# Nanobody mutations at the surface of an HNH endonuclease

The target is an HNH endonuclease from Mammaliicoccus, possibly just one domain of the protein. The site is mainly a helical stretch near its C-terminus and the loop leading into it.

Target sequence: MSNKYTEEQTQFLRDNVKGTPFKKLTEMFNEKFGTNKSTRTISSFCGRNKLSNGLNTQFKKGHQSWNKGVKGVHAPGSEKGWFKKGNEPINTRPIGSTLVGKDGYLLVKIKDKGTRNEMWRPKHELIWEEVNGPKPDKHVIIFADRNKRNFDLNNLILVKRSELLKLNRQHLIYDNPELTQAGLTIVKIQEKLQEVEV

Starting nanobody: QVQLVESGGGLVQAGGSLRLSCAASGSISSDTLMGWYRQAPGKERELVAAILPSIDDPYYADSVKGRFTISRDNAKNTVYLQMNSLKPEDTAVYYCAAIDLPRGTIYWGQGTQVTVSS

Every structure and outcome here is computed, so experiments could tell a different story. Numbering runs sequentially along each chain and follows no antibody scheme. Each variant mutates the baseline, the best nanobody so far, and is compared with it.

## G104N

Gly104 in CDR3 only grazes the target's Leu179. Asparagine here is a predicted loss. No reliable pose emerges, but a polar amide may be a poor neighbor for leucine.

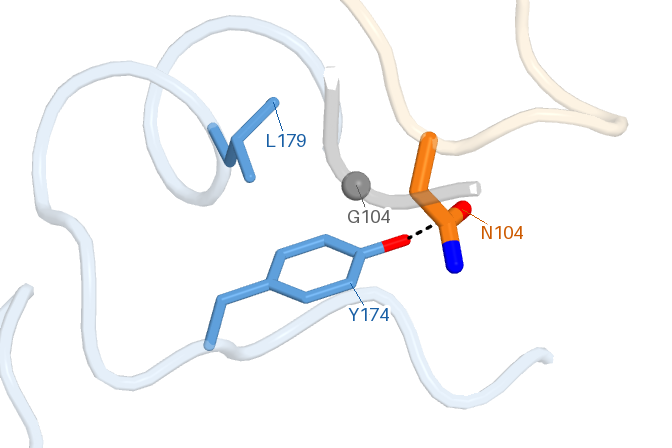
G104N beside target Tyr174 and Leu179, with the old side chain gray, the new one orange and target residues blue. Each close-up shows one of several predicted models, with close polar atoms joined by dashes; the text follows the consensus of the predictions, so the two can differ.

## L33V, D57Y, P58W and L101R

Leu33 in CDR1 rests on target Ala182, Thr185 and Ile186. In CDR2, Asp57 forms a salt bridge with target Lys192, and Pro58 makes a backbone hydrogen bond to it. Leu101 in CDR3 lies against target Leu172, Tyr174, Leu179, Ala182 and Ile186.

The variant comes out behind in the prediction, with its placement uncertain. Putting a charge on the greasy patch under position 101 is one possible cause.

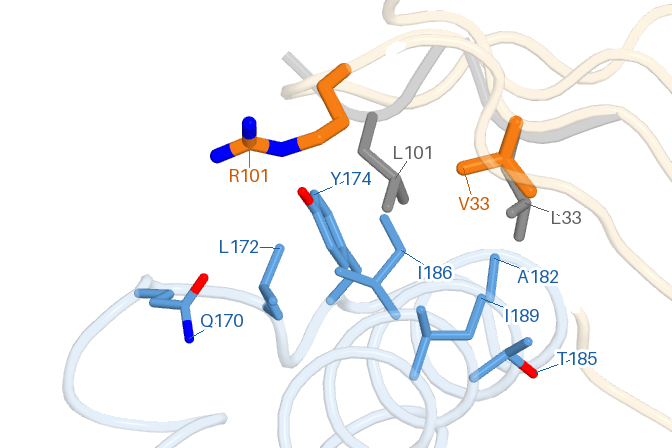
L101R and L33V overlaid on the baseline pose, near target Leu172, Tyr174 and Ile186.

## I55T, D57I and L101F

Ile55 in CDR2 touches target Ile189 and Leu193, Asp57 pairs with target Lys192, and Leu101 covers the patch around target Tyr174. Together, the mutations are predicted to boost binding, and all three enter the baseline.

Ile57 gives up the salt bridge and takes over Ile189 and Leu193, which Thr55 now only brushes. Phe101 keeps a backbone hydrogen bond to Tyr174 and trades Leu179 for target Gly183, while the nanobody's Leu52 gains contact with target Ile186. Better nonpolar coverage probably explains the gain, though no single mutation can be credited.

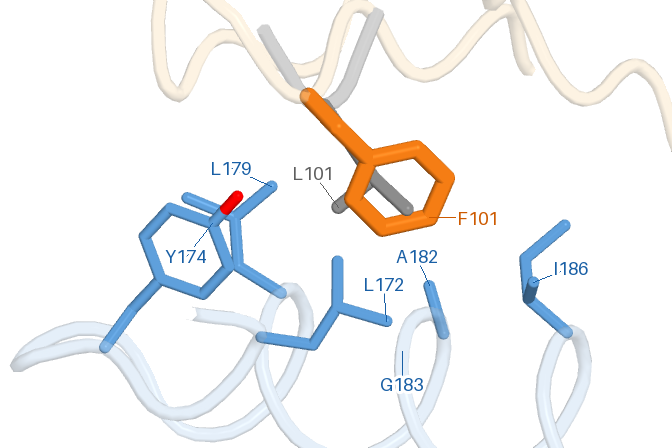
L101F among target Leu172, Tyr174, Leu179, Ala182, Gly183 and Ile186.

## G104Y

Gly104 now skims both Tyr174 and Leu179 of the target. Tyrosine is predicted to destabilize the complex.

The ring does reach Tyr174, but Phe101 loses its backbone hydrogen bond there, and framework Arg45 loses its salt bridge to target Glu178. The added bulk seems to disturb other parts of the interface.

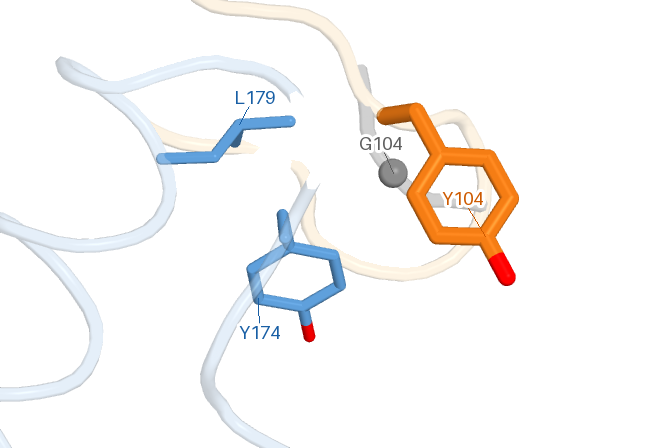
G104Y next to target Tyr174 and Leu179.

## L52M, T55A and I106G

Leu52 in CDR2 leans on target Ile186 and Ile189, Thr55 makes little contact, and Ile106 in CDR3 covers target Glu178 and Leu179. The result is a large predicted loss.

There is no dependable pose to inspect. Glycine at 106 removes a packing side chain and may loosen the loop, though the other mutations could contribute.

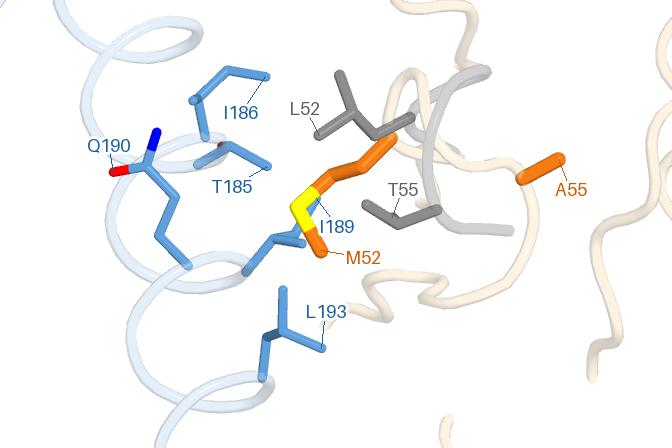
L52M and T55A overlaid on the baseline pose, near target Ile186, Ile189 and Leu193.

## L33K, Y59D and F101Q

Leu33 meets target Thr185 and Ile186, Tyr59 in CDR2 lies along target Thr185, Lys188 and Ile189, and Phe101 occupies the patch by target Leu172. This combination is predicted to be severely damaging.

The nanobody finds no convincing placement. Each mutation puts a charged or polar group on largely nonpolar surface, where shedding water is probably costly.

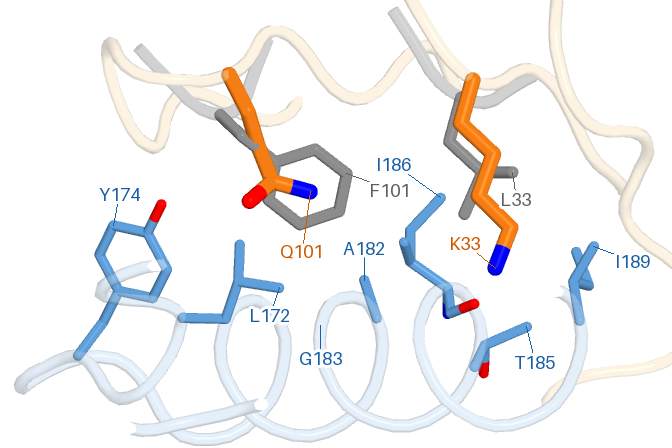
F101Q and L33K overlaid on the baseline pose, near target Leu172, Tyr174, Thr185 and Ile186.

## L33W, I99L and G104D

Leu33 sits against the target helix, Ile99 in CDR3 touches target Ala182, and Gly104 is just within reach of target Leu179. The variant falls far behind in the prediction.

Its pose is unresolved. Tryptophan might crowd the helix, and aspartate might sit badly beside leucine.

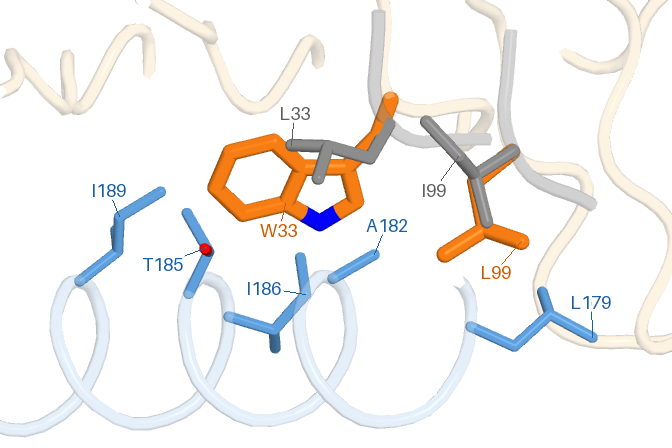
L33W and I99L overlaid on the baseline pose, near target Ala182, Thr185 and Ile186.

## L52F

Leu52 contacts the target's Ile186 and Ile189. Phenylalanine is predicted to diminish binding sharply and leaves no trustworthy pose. Both side chains are hydrophobic, so shape is the likely problem: a rigid ring may not fit here.

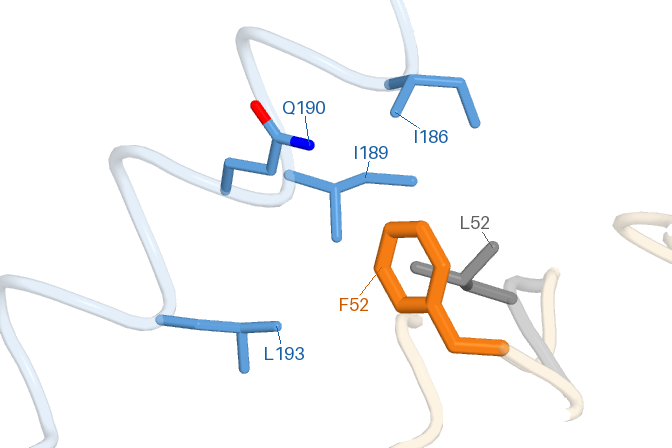
L52F near target Ile186, Ile189, Gln190 and Leu193.

## F101Y, G104L, T105I and I106R

In CDR3, Phe101 nestles against target Leu172, Tyr174 and Ile186. Gly104 and Thr105 graze target Leu179, and Ile106 rests on it and on Glu178. These mutations are predicted to strongly destabilize the complex.

With the placement in doubt, the cause is open. The new hydroxyl at 101, bulk at 104 and charge at 106 are all candidates.

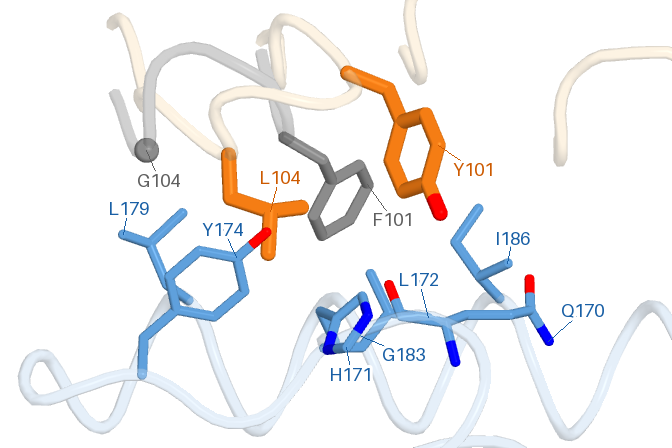
F101Y and G104L overlaid on the baseline pose, near target Leu172, Tyr174 and Leu179.

## L52N, T55Y and I57Y

Leu52 touches target Ile186 and Ile189. Ile57 covers target Ile189 and Leu193, which Thr55 barely reaches. The variant comes out behind in the prediction.

Tyr55 spreads over the helix and hydrogen-bonds to target Gln190, but Asn52 keeps only Ile186, and Tyr57 leaves Ile189 to lie on Lys192 and Leu193. The new contacts may fit less well than the aliphatic packing they replace, though the contacts alone don't explain the loss.

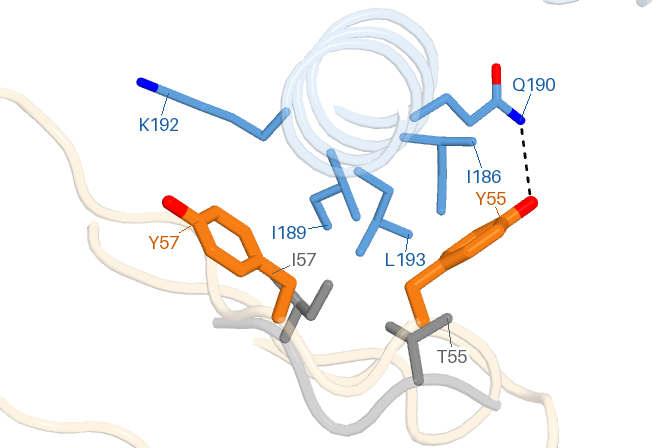
I57Y and T55Y along target Ile186, Ile189, Gln190, Lys192 and Leu193.

## G104A

Gly104 has only glancing contact with target Tyr174 and Leu179. Alanine gives a predicted gain and joins the baseline.

Its methyl group settles against Tyr174 and may also steady the loop. Given the results with asparagine and tyrosine, this spot seems to suit something compact and nonpolar.

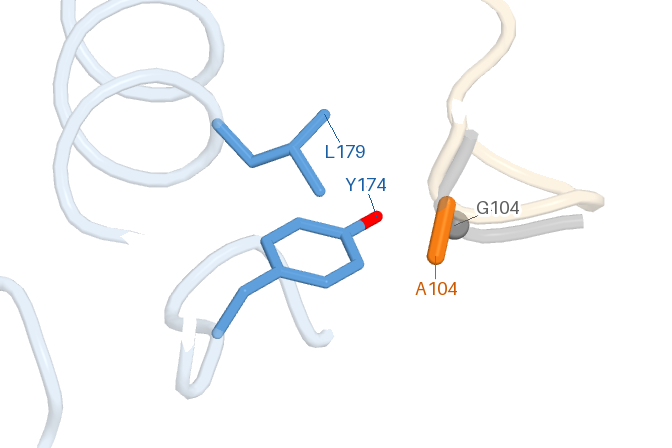
G104A beside target Tyr174 and Leu179.

## I57M, P58D, A104K and I106L

Ile57 spans target Ile189, Lys192 and Leu193, and Pro58 brushes Lys192. Ala104 touches target Tyr174, while Ile106 meets target Glu178 and Leu179. The set is predicted to be highly damaging.

No credible pose remains. A long, charged lysine at 104 and the loss of proline's rigidity at 58 are plausible causes.

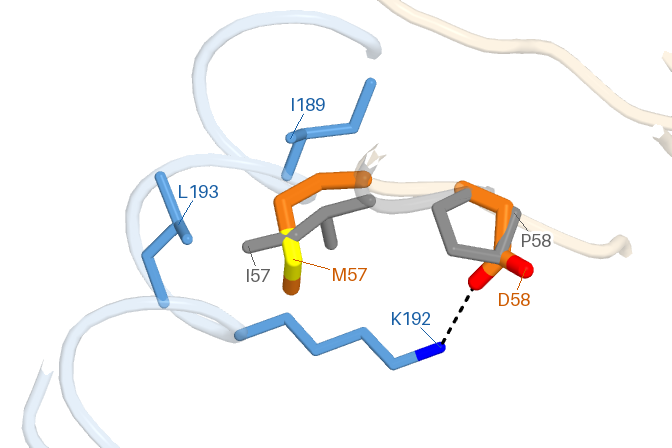
I57M and P58D near target Ile189, Lys192 and Leu193.

## D56N, P102R and A104P

Asp56 in CDR2 and Pro102 in CDR3 have no lasting target contact, while Ala104 touches target Tyr174. The mutations are predicted to be tolerated, with no clear gain, so the baseline stays.

Asn56 and Arg102 remain off the interface. Pro104 reaches target Leu179 as well as Tyr174, consistent with room for a compact nonpolar residue.

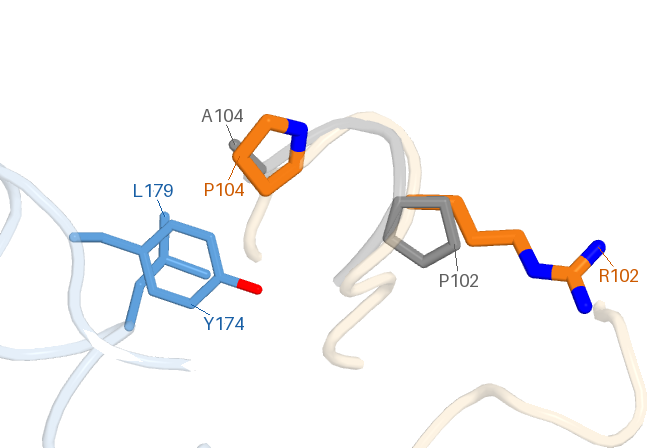
A104P and P102R with target Tyr174 and Leu179.

## S30D

Ser30 in CDR1 makes no steady contact with the target. Aspartate leaves predicted binding essentially unchanged and is not kept. It makes no steady contact either, which probably explains the indifference.

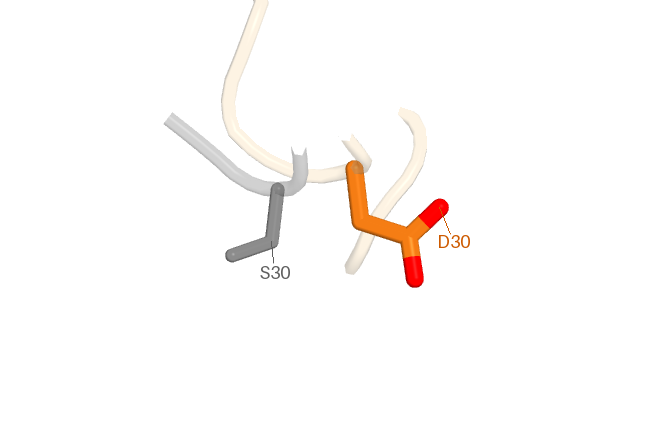
S30D, with no target residue close enough to draw.

## S30D, T32D, P102R and A104P

Ser30 and Thr32 in CDR1 and Pro102 in CDR3 all lack steady target contacts, and Ala104 rests on target Tyr174. This combination is predicted to be advantageous, and all four mutations are carried forward.

Pro104 adds target Leu179, and Pro58 regains its backbone hydrogen bond to target Lys192. The other new side chains stay off the interface. Only T32D has not already appeared in a neutral variant, but it is never tested alone. The contacts don't fully explain the gain, which may involve loop shape or overall charge.

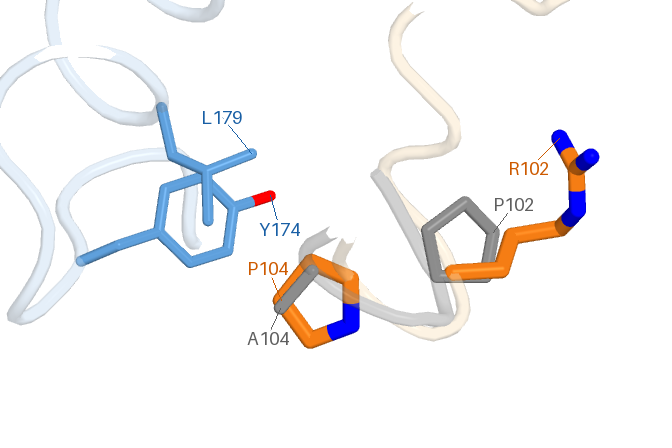
A104P and P102R near target Tyr174 and Leu179.

## L33T, Y59Q, P104W and I106K

Leu33 and Tyr59 cover the target helix around Thr185. Pro104 touches target Tyr174 and Leu179, and Ile106 touches target Glu178 and Leu179. The outcome is a heavy predicted loss.

The nanobody adopts a different pose. Trp104 lands on target Lys188, Ile189 and Lys192, and Lys106 hydrogen-bonds to the backbone of target Lys192 and Glu195. Thr33 moves to Ile189, and Gln59 scarcely reaches the target. Removing so much nonpolar packing while enlarging 104 probably undermines the original arrangement.

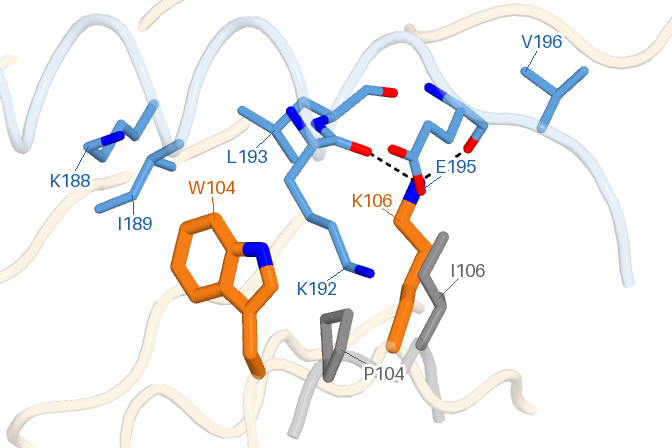
P104W and I106K near target Lys188, Ile189, Lys192 and Glu195, with the old binder overlaid on the new pose.

## L52S

Leu52 lies against target Ile186 and Ile189. Serine comes out about level in the prediction, and the baseline keeps leucine.

Ser52 only skims those residues, and the nanobody's Leu33 loses contact with Ile186. Set beside L52F, this suggests that overfilling position 52 costs much more than underfilling it.

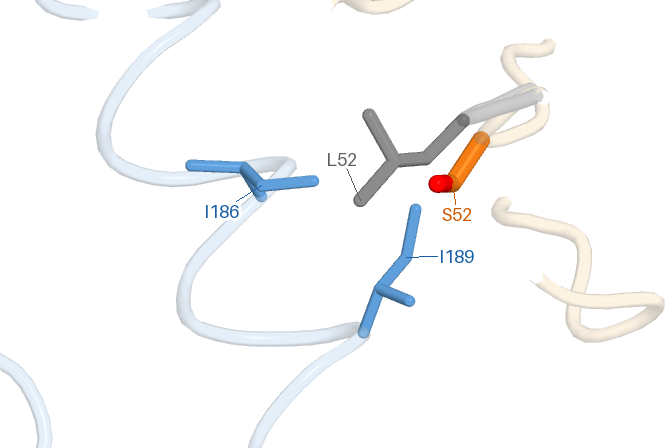
L52S beside target Ile186 and Ile189.

## What this target wants from a binder

The best design carries S30D, T32D, I55T, D57I, L101F, P102R and A104P. It comes out far ahead of the start in the prediction, with moderate confidence in the modelled interface.

Final nanobody: QVQLVESGGGLVQAGGSLRLSCAASGSISDDDLMGWYRQAPGKERELVAAILPSTDIPYYADSVKGRFTISRDNAKNTVYLQMNSLKPEDTAVYYCAAIDFRRPTIYWGQGTQVTVSS

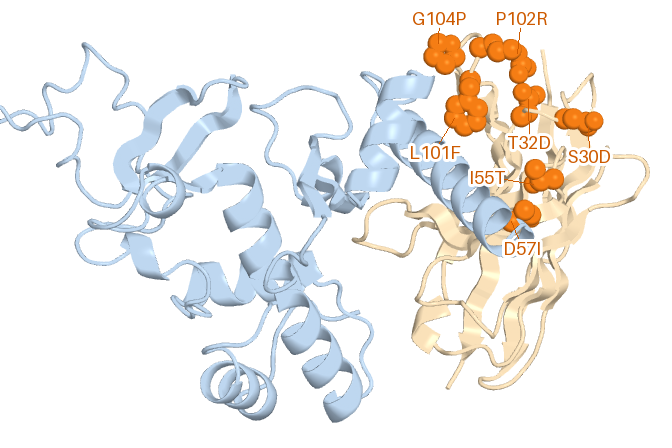
The final complex, with the target pale blue, the nanobody pale orange and side chains that differ from the start as orange spheres.

The predictions favor nonpolar coverage of the target helix and its preceding loop. In CDR3, that means Phe101 against target Leu172, Tyr174, Ala182, Gly183 and Ile186, a compact alanine or proline at 104 by target Tyr174, and aliphatic Ile99 and Ile106 over target Ala182 and Leu179. Further along, the nanobody's Leu33, aromatic Tyr59 and branched Ile57 cover the helix face from Thr185 to Leu193. Most of these positions are only tested in groups, so their individual contributions remain uncertain.

Polar contacts sit around this core. Framework Lys43, Glu44 and Arg45 pair with target Asn36, Arg40 and Glu178, respectively, and the backbone of Pro58 bonds to target Lys192. The framework contacts, including packing by Leu47 and Trp108, are never tested by mutation.

The predictions argue against phenylalanine at 52, where leucine or serine will do, and against asparagine or tyrosine at 104. They also disfavor combinations that put charged or polar side chains at 33, 59, 101 or 106. New charges are best accommodated off the interface, at 30, 32 and 102.